Changing a nanobody against a Euplotes autophagy-related protein

The target is an autophagy-related protein from Euplotes crassus: MHSYKNQNPSFEKRRKDCAKVLEKFPDKVPVVCEIKEDSDLPSMEKNMFLLPTAMTAAEFNYIIRKRMKLDETKCLYIFVKSKYLLKADSVMAEVYALRKDLDGYLYVTIAEESTTGSQIC

The starting binder is a 116-residue nanobody: EVQLVESGGGQVETGGSLRLSCQASGSTSPFRFFAWFRQRPGKEREFVATISRKGNTTTYGSSVKGRFTISRDNAKSTVYLQMNSLKPEDTAVYYCYAGTAPSDSWGQGTQVTVSS

Here is the predicted structure of the unmutated complex.
């Protein structure tokens, strides 16, 4: 079990931790990026991101690919709430406002395959 | 927390202009990013524009880019949406959003109606 919530099971502690981060960085979107359970994607040492509000999902995809040193031929999909594939032109402020968790973090799941057939490469 | 009150909505003809205002009050309001969203009839709430805490970075939804301008006056704790070249498709309830953790805030919305 590798999810951030499983490793940090107290909702109140996660909420307080997120609040402290956003006090320090109020123009950032706090994102927890998790690899899909059955994925062959390489692990990331650091899976927490503070993203500019104006950043697009395409730009975030590029950052993730660089962090993973992912082969240029491999595709990477970003999902929110385990089912909403992010469009490349979605803005992180938009995604945060509509899809963040109650603890204040935006949780995304990444995979090399799409269940909906859309790809960001 | 932060409380948001929108104003400036109303009815206008196609091609006309309106300016929406969002007055923010409460702690940390000068330190928040703000955004405008809208909900068109029968549609989900959609992104319109966002502005950084200092006002130096803005981004727009593709359907409004070039016609709408977001701005802020931090001394007055107010965020604006200047809407030009309005079309019937811009008819919606417009919502102000203040993004922070642990709590973000939505306004109640203001109706904009663009008639043919």
């Amino acid at each position: 079990m590798h999810s951030y919530k499983n490793q940090n099971p107290s909702f109140e502690k996660r909420r307080k931790d997120c609040a402290k981060v956003l006090e320090k960085f109020p123009d950032k979107v706090p994102v927890v990026c998790e690899i899909k359970e059955d994925s062959d994607l390489p692990s990331m040492e650091k899976n927490m991101f503070l993203l500019p509000t104006a950043m697009t999902a395409a730009e975030f995809n590029y950052i993730i690919r660089k962090r993973m040193k992912l082969d240029e031929t491999k595709c990477l999909y970003i999902f929110v709430k385990s089912k909403y594939l992010l469009k490349a032109d979605s803005v992180m402020a938009e995604v945060y406002a509509l899809r963040k968790d109650l603890d204040g973090y935006l949780y995304v799941t990444i995979a090399e395959e799409s269940t909906t057939g859309s790809q960001i490469c | 927390e932060v409380q948001l009150v929108e104003s400036g909505g109303g009815q206008v003809e196609t091609g006309g202009s309106l300016r929406l205002s969002c007055q923010a009050s409460g702690s940390t309001s000068p330190f928040r990013f703000f955004a405008w969203f809208r909900q068109r009839p029968g549609k989900e709430r959609e992104f319109v524009a966002t502005i950084s805490r200092k006002g130096n970075t803005t981004t727009y939804g593709s359907s409004v880019k070039g016609r709408f301008t977001i701005s802020r006056d931090n001394a007055k704790s107010t965020v604006y949406l200047q809407m030009n070249s309005l079309k019937p498709e811009d008819t919606a309830v417009y919502y102000c959003y203040a993004g922070t953790a642990p709590s973000d805030s939505w306004g109640q919305g203001t109706q904009v109606t663009v008639s043919s």

The site on the target includes helix residues from Arg15 to Glu23 and from Ala93 to Leu98, strand residue Lys28, and loop residues Pro26, Asp27, Thr53, Ala54, Val91 and Lys100. The nanobody meets it with its CDR loops and part of its framework. Numbering runs sequentially along each chain, without an antibody scheme.

No binding was measured, and every structure and outcome here is a computer prediction. Each candidate changes the binder and is compared with the working design, the best one so far.

Ser52, in CDR2, only grazes target Asp27. Does the S52Y candidate bind less well than the starting design?

Prediction: Yes, far less well. The model finds no reliable way to seat it, perhaps because a tyrosine ring needs more room than this position offers.

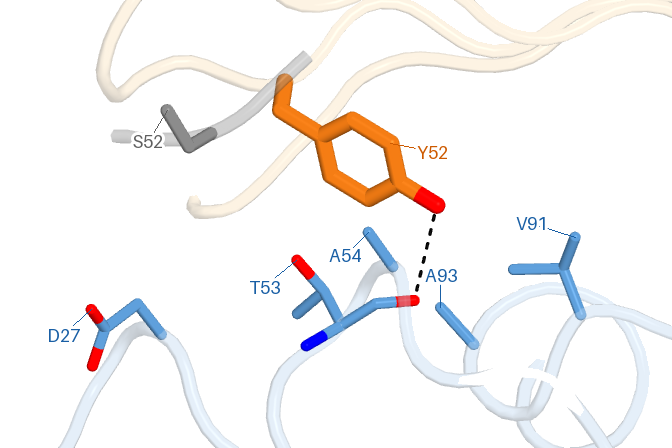
S52Y near target Asp27, Thr53 and Ala93, with the old side chain gray, the new one orange and the target's residues blue. Only one of the repeated predictions is pictured each time, with dashes for its possible hydrogen bonds; the text follows the consensus of the predictions, so the two can differ.

Arg32, in CDR1, also just brushes target Asp27. Does R32N make a better binder?

Prediction: No, a poorer one. Asn32 rests against target Pro26 and binder Phe33 reaches target Tyr96, but binder Trp106 loses target Ala97. That trade does not clearly explain the drop.

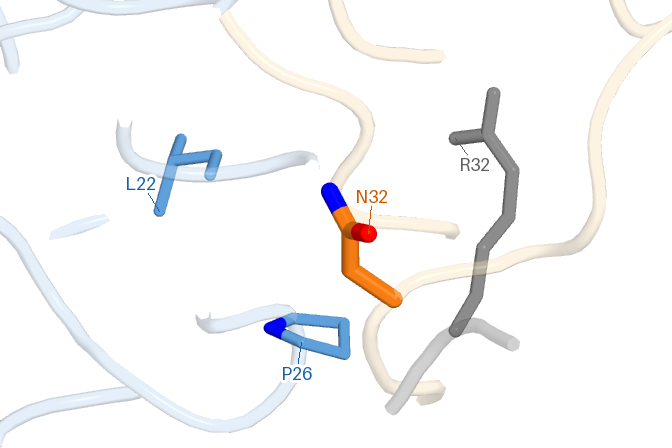
R32N beside target Leu22 and Pro26.

Phe33, in CDR1, lies against target Thr53 and Ala93, while Gly99, in CDR3, hardly reaches target Pro26. Is a candidate with F33W and G99L worse at binding?

Prediction: No, it's better, and it becomes the working design. Trp33 keeps the old contacts and adds target Asp27 and Tyr96. Leu99 also meets Tyr96, and binder Arg32 gains a hydrogen bond to the backbone of target Leu22. The larger hydrophobic side chains probably fill space around the tyrosine, though neither can be credited alone.

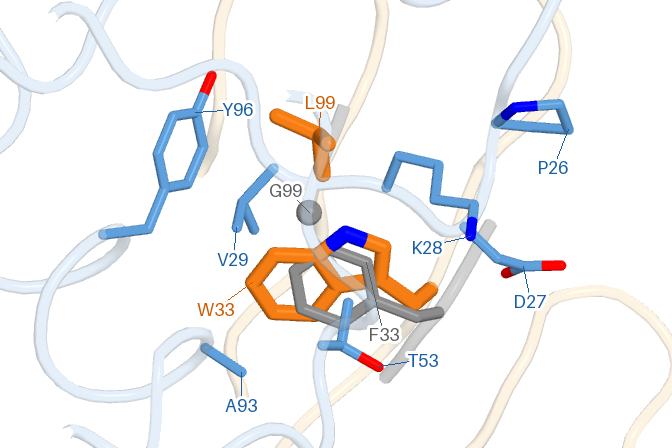
F33W and G99L with target Asp27, Thr53, Ala93 and Tyr96.

Tyr97, in CDR3, covers target Ala97, and binder Ser52 still skims target Asp27. Do S52L and Y97R together weaken binding?

Prediction: Yes, greatly, and no dependable complex emerges. Leucine may crowd position 52, arginine may be a poor cover for a small nonpolar residue, or both.

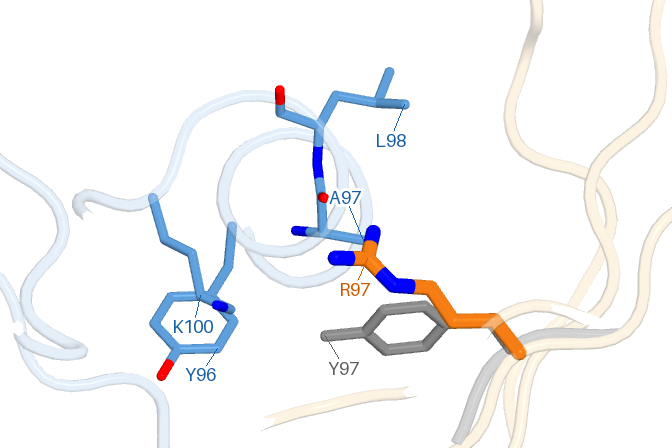
Y97R, laid onto the working design's pose, near target Tyr96, Ala97 and Leu98.

In CDR3, Leu99 leans on target Tyr96 and Ser103 makes slight contact with target Arg15. Is the version with L99I and S103N a better binder?

Prediction: No, they're on par, so the working design stays. Ile99 keeps the Tyr96 contact, as a similar hydrophobic side chain might. Asn103 hydrogen-bonds to Arg15, with no net benefit for the pair.

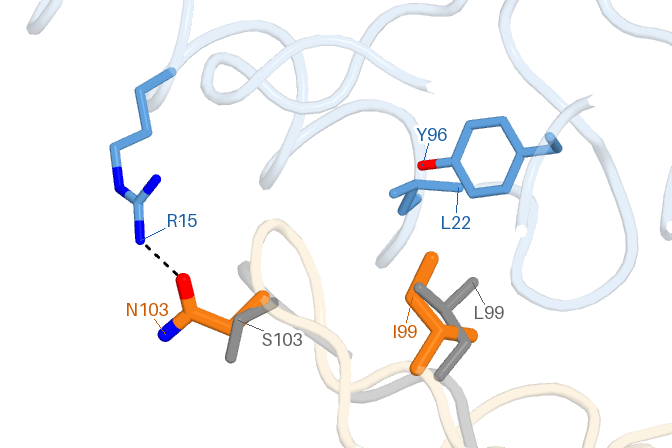
L99I and S103N with target Arg15, Leu22 and Tyr96.

Thr50, in CDR2, now sits at the fringe of target Thr53 and Ala93. Is binding worse with T50S plus L99F, which replaces the leucine against target Tyr96?

Prediction: Yes, much worse, with no trustworthy placement on the target. A rigid ring may not fit where leucine and isoleucine do, but the loss of threonine's methyl group could also matter.

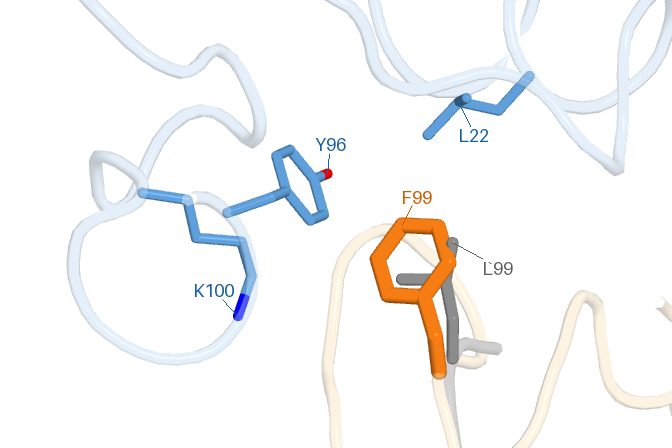
L99F near target Leu22, Tyr96 and Lys100.

Asp104, in CDR3, touches target Lys100 and forms a salt bridge with it. Does the D104G candidate bind less well?

Prediction: No, about as well, and it is not adopted. Glycine gives up the salt bridge, while binder Pro102 gains contact with target Cys18. The charge pair appears dispensable, as those exposed to water often are.

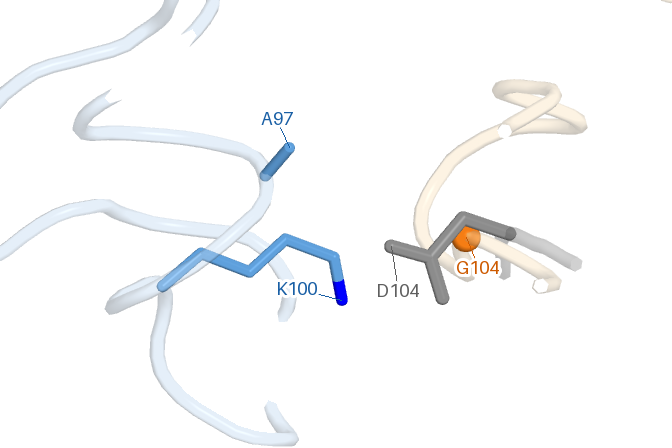
D104G beside target Ala97 and Lys100.

Does S52V, replacing the serine that grazes target Asp27, make a better binder?

Prediction: No, a poorer one. Val52 presses against target Asp27 and Thr53, and binder Glu44 gains a salt bridge to target Arg99. However, binder Trp33 loses its contact with Asp27, binder Arg53 loses its backbone hydrogen bond to that residue, and binder Phe47 leaves target Val91. Even modest bulk at position 52 seems to displace its neighbors.

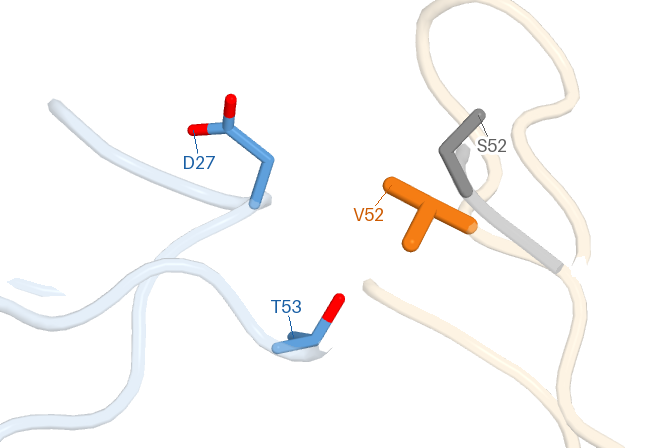
S52V with target Asp27 and Thr53.

Arg53, in CDR2, rests on target Pro26 and makes a backbone hydrogen bond with target Asp27, while binder Tyr97 covers target Ala97. Is a candidate with R53I and Y97K worse at binding?

Prediction: Yes, far worse, and its position on the target is uncertain. A charge in place of the ring at 97 is again a suspect, although this pair cannot isolate it.

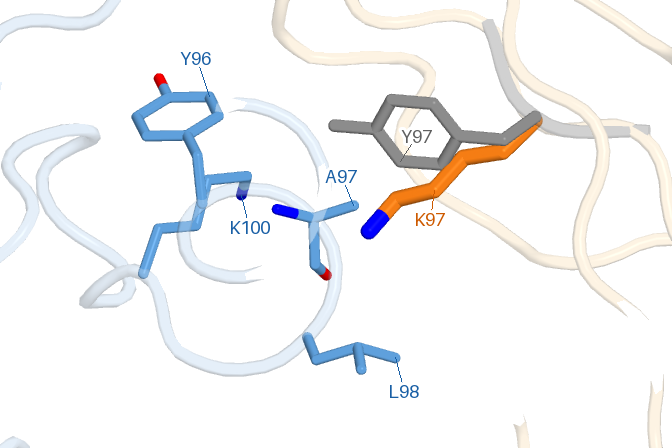
Y97K, laid onto the working design's pose, near target Tyr96, Ala97 and Leu98.

Now R53I comes with L99R, changing the residues against target Pro26 and Tyr96, respectively. Does this candidate bind less well?

Prediction: Yes, less well. Ile53 keeps Pro26 and the backbone hydrogen bond, and also touches target Asp27. Arg99 lies against Tyr96 and hydrogen-bonds to it, but binder Pro102 loses target Arg15. Either change could be responsible. Since a complex survives with Ile53, Y97K looks the likelier cause of the previous collapse.

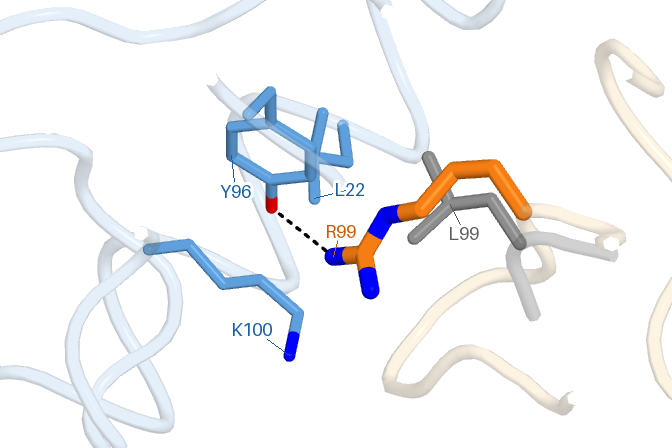
L99R with target Leu22, Tyr96 and Lys100.

Binder Trp33 spans target Asp27, Thr53, Ala93 and Tyr96, and binder Tyr97 lies over target Ala97. Do W33Y and Y97L make a better binder?

Prediction: No, a much poorer one, without a credible bound structure. Both side chains shrink, so lost packing is plausible. Every candidate replacing Tyr97 has fared this way, though always with a second change.

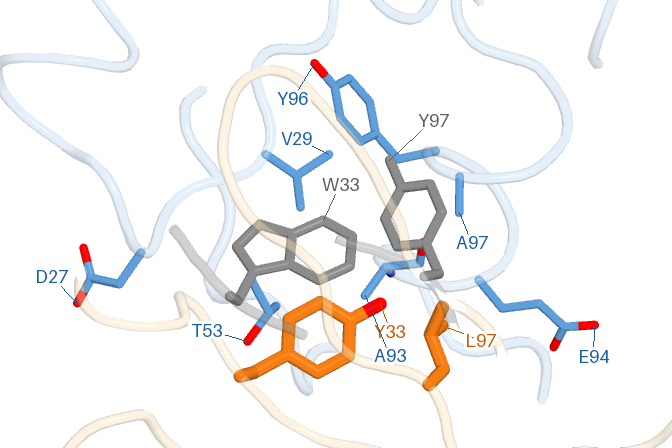
W33Y and Y97L near target Thr53, Ala93, Tyr96 and Ala97.

Binder Thr50 lightly touches target Thr53 and Ala93. Is the T50N candidate worse at binding?

Prediction: No, they're comparable, and threonine stays. Asn50 hydrogen-bonds to target Thr53, but the bond may only repay the cost of taking polar groups out of water.

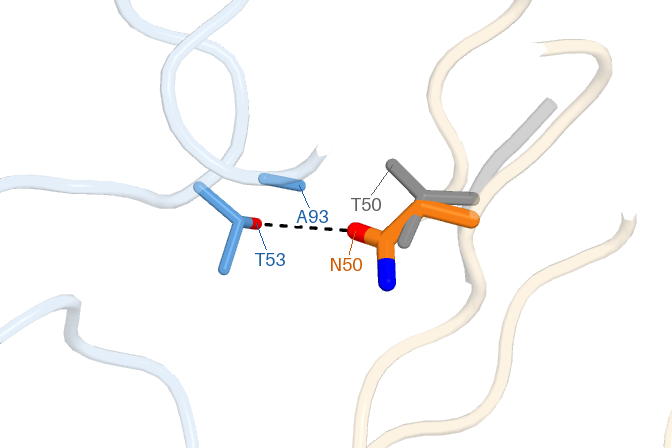
T50N beside target Thr53 and Ala93.

In the current working design, binder Arg32 touches target Pro26 and hydrogen-bonds to the backbone of target Leu22. Does R32N weaken binding in this setting?

Prediction: No, it binds better, and the change is kept. Asn32 still touches Pro26 and hydrogen-bonds to the backbone of both Leu22 and Pro26. The same change hurt the starting design, so Trp33 and Leu99 may position the short amide to reach these backbone groups.

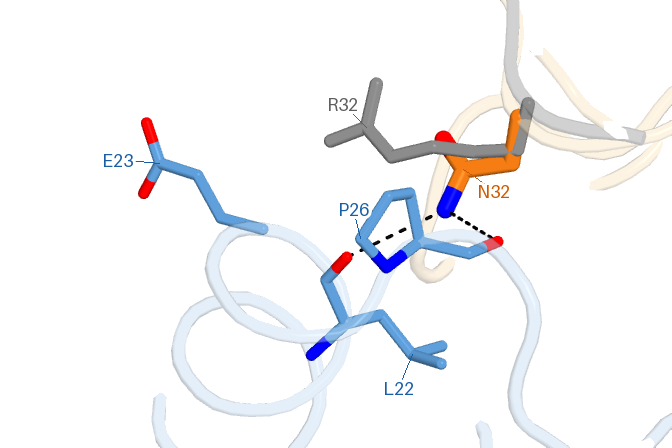
R32N with target Leu22, Glu23 and Pro26.

Lys54, in CDR2, has no lasting contact with the target. Is the K54N version a better binder?

Prediction: No, they're on par, and lysine stays. Asn54 makes no consistent contact either, which probably explains the indifference.

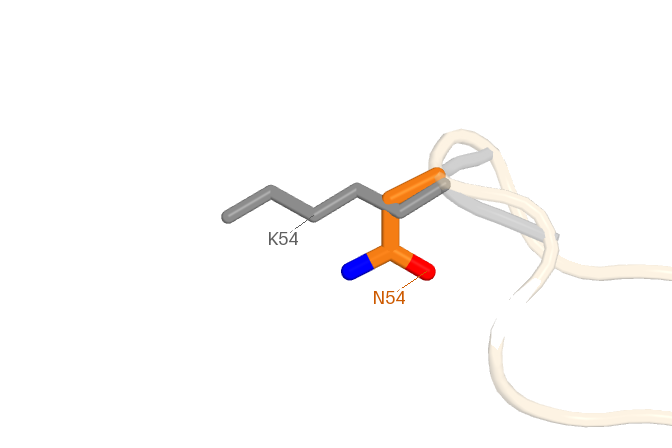
K54N, with no target residue close enough to be drawn.

Pro102, in CDR3, sits against target Arg15, Cys18 and Ala19. Is the P102R candidate worse at binding?

Prediction: No, it's better, and it becomes the working design. Arg102 forms a salt bridge with target Glu23, which binder Ala101 now touches too. Binder Trp33 loses target Asp27, and hydrogen bonds from binder Phe47 to target Glu94 and binder Ser103 to target Arg15 disappear. The charge pairing, perhaps helped by a more flexible loop, seems to outweigh these losses.

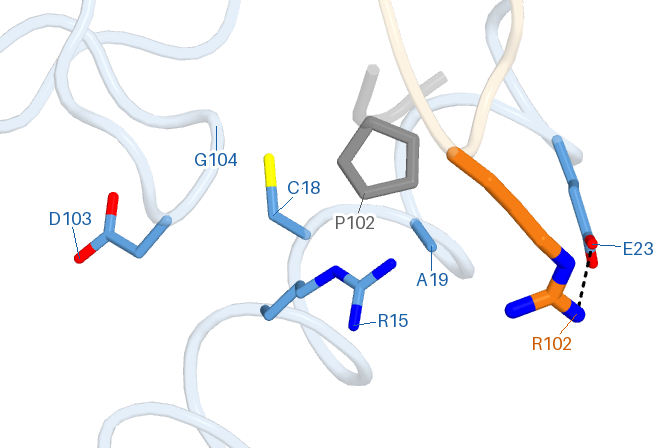
P102R with target Arg15, Cys18, Ala19 and Glu23.

Phe31, in CDR1, has no stable target contact, while Ala101, in CDR3, nestles against target Ala19, Leu22 and Glu23. Do F31I and A101I weaken binding?

Prediction: No, it's about the same, and neither is kept. Ile31 remains out of steady contact. Ile101 keeps Leu22 and Glu23 but loses Ala19, and binder Trp33 picks up target Val29. The extra bulk at 101 seems only to shift contacts around.

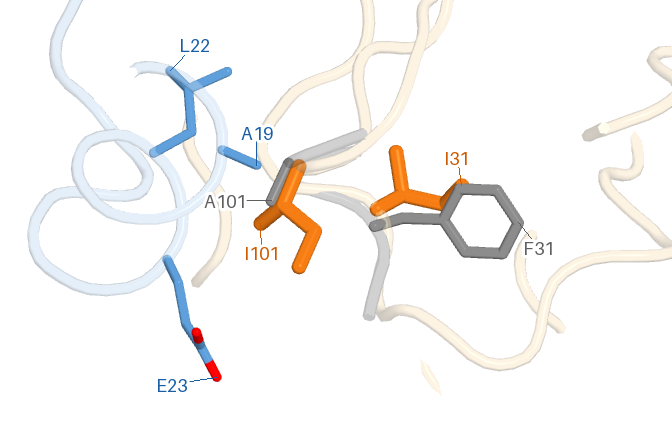
A101I and F31I, with target Ala19, Leu22 and Glu23.

The best design overall carries R32N, F33W, G99L and P102R: EVQLVESGGGQVETGGSLRLSCQASGSTSPFNWFAWFRQRPGKEREFVATISRKGNTTTYGSSVKGRFTISRDNAKSTVYLQMNSLKPEDTAVYYCYALTARSDSWGQGTQVTVSS

It is predicted to bind far better than the starting design, with a confidently modelled interface.

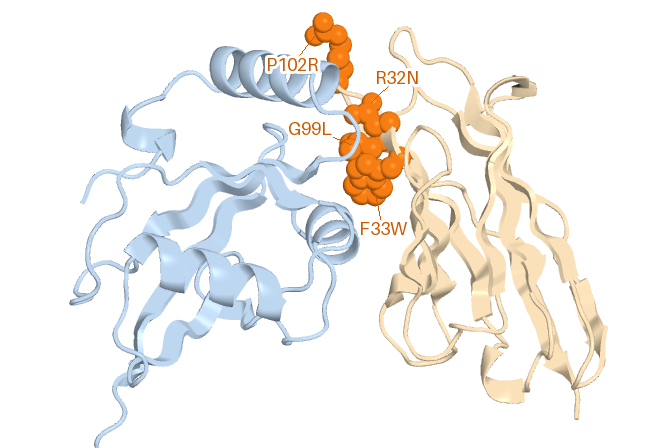
The final complex, with the target pale blue, the binder pale orange and side chains that differ from the start as orange spheres.

The predictions favor a hydrophobic core over the target's Ala93 to Leu98 helix. Binder Trp33 and an aliphatic side chain at 99, leucine or probably isoleucine, meet target Tyr96. Binder Tyr97 covers target Ala97, and framework residues Phe37, Phe47 and Trp106, never varied here, extend the patch across target Val91, Glu94 and Leu98.

Around that core, they favor well-placed polar groups: binder Asn32 against the backbone of target Leu22 and Pro26 once Trp33 and Leu99 are present, binder Arg102 opposite target Glu23, and a retained backbone hydrogen bond between binder position 53 and target Asp27. Binder positions 54 and 104 look forgiving, and an added hydrogen bond does not by itself promise a gain.

The clearest thing to avoid is bulk at binder position 52, where serine is preferred to everything tried. Replacing Tyr97, or putting phenylalanine or arginine at binder position 99, also looks risky, although that evidence comes only from paired changes.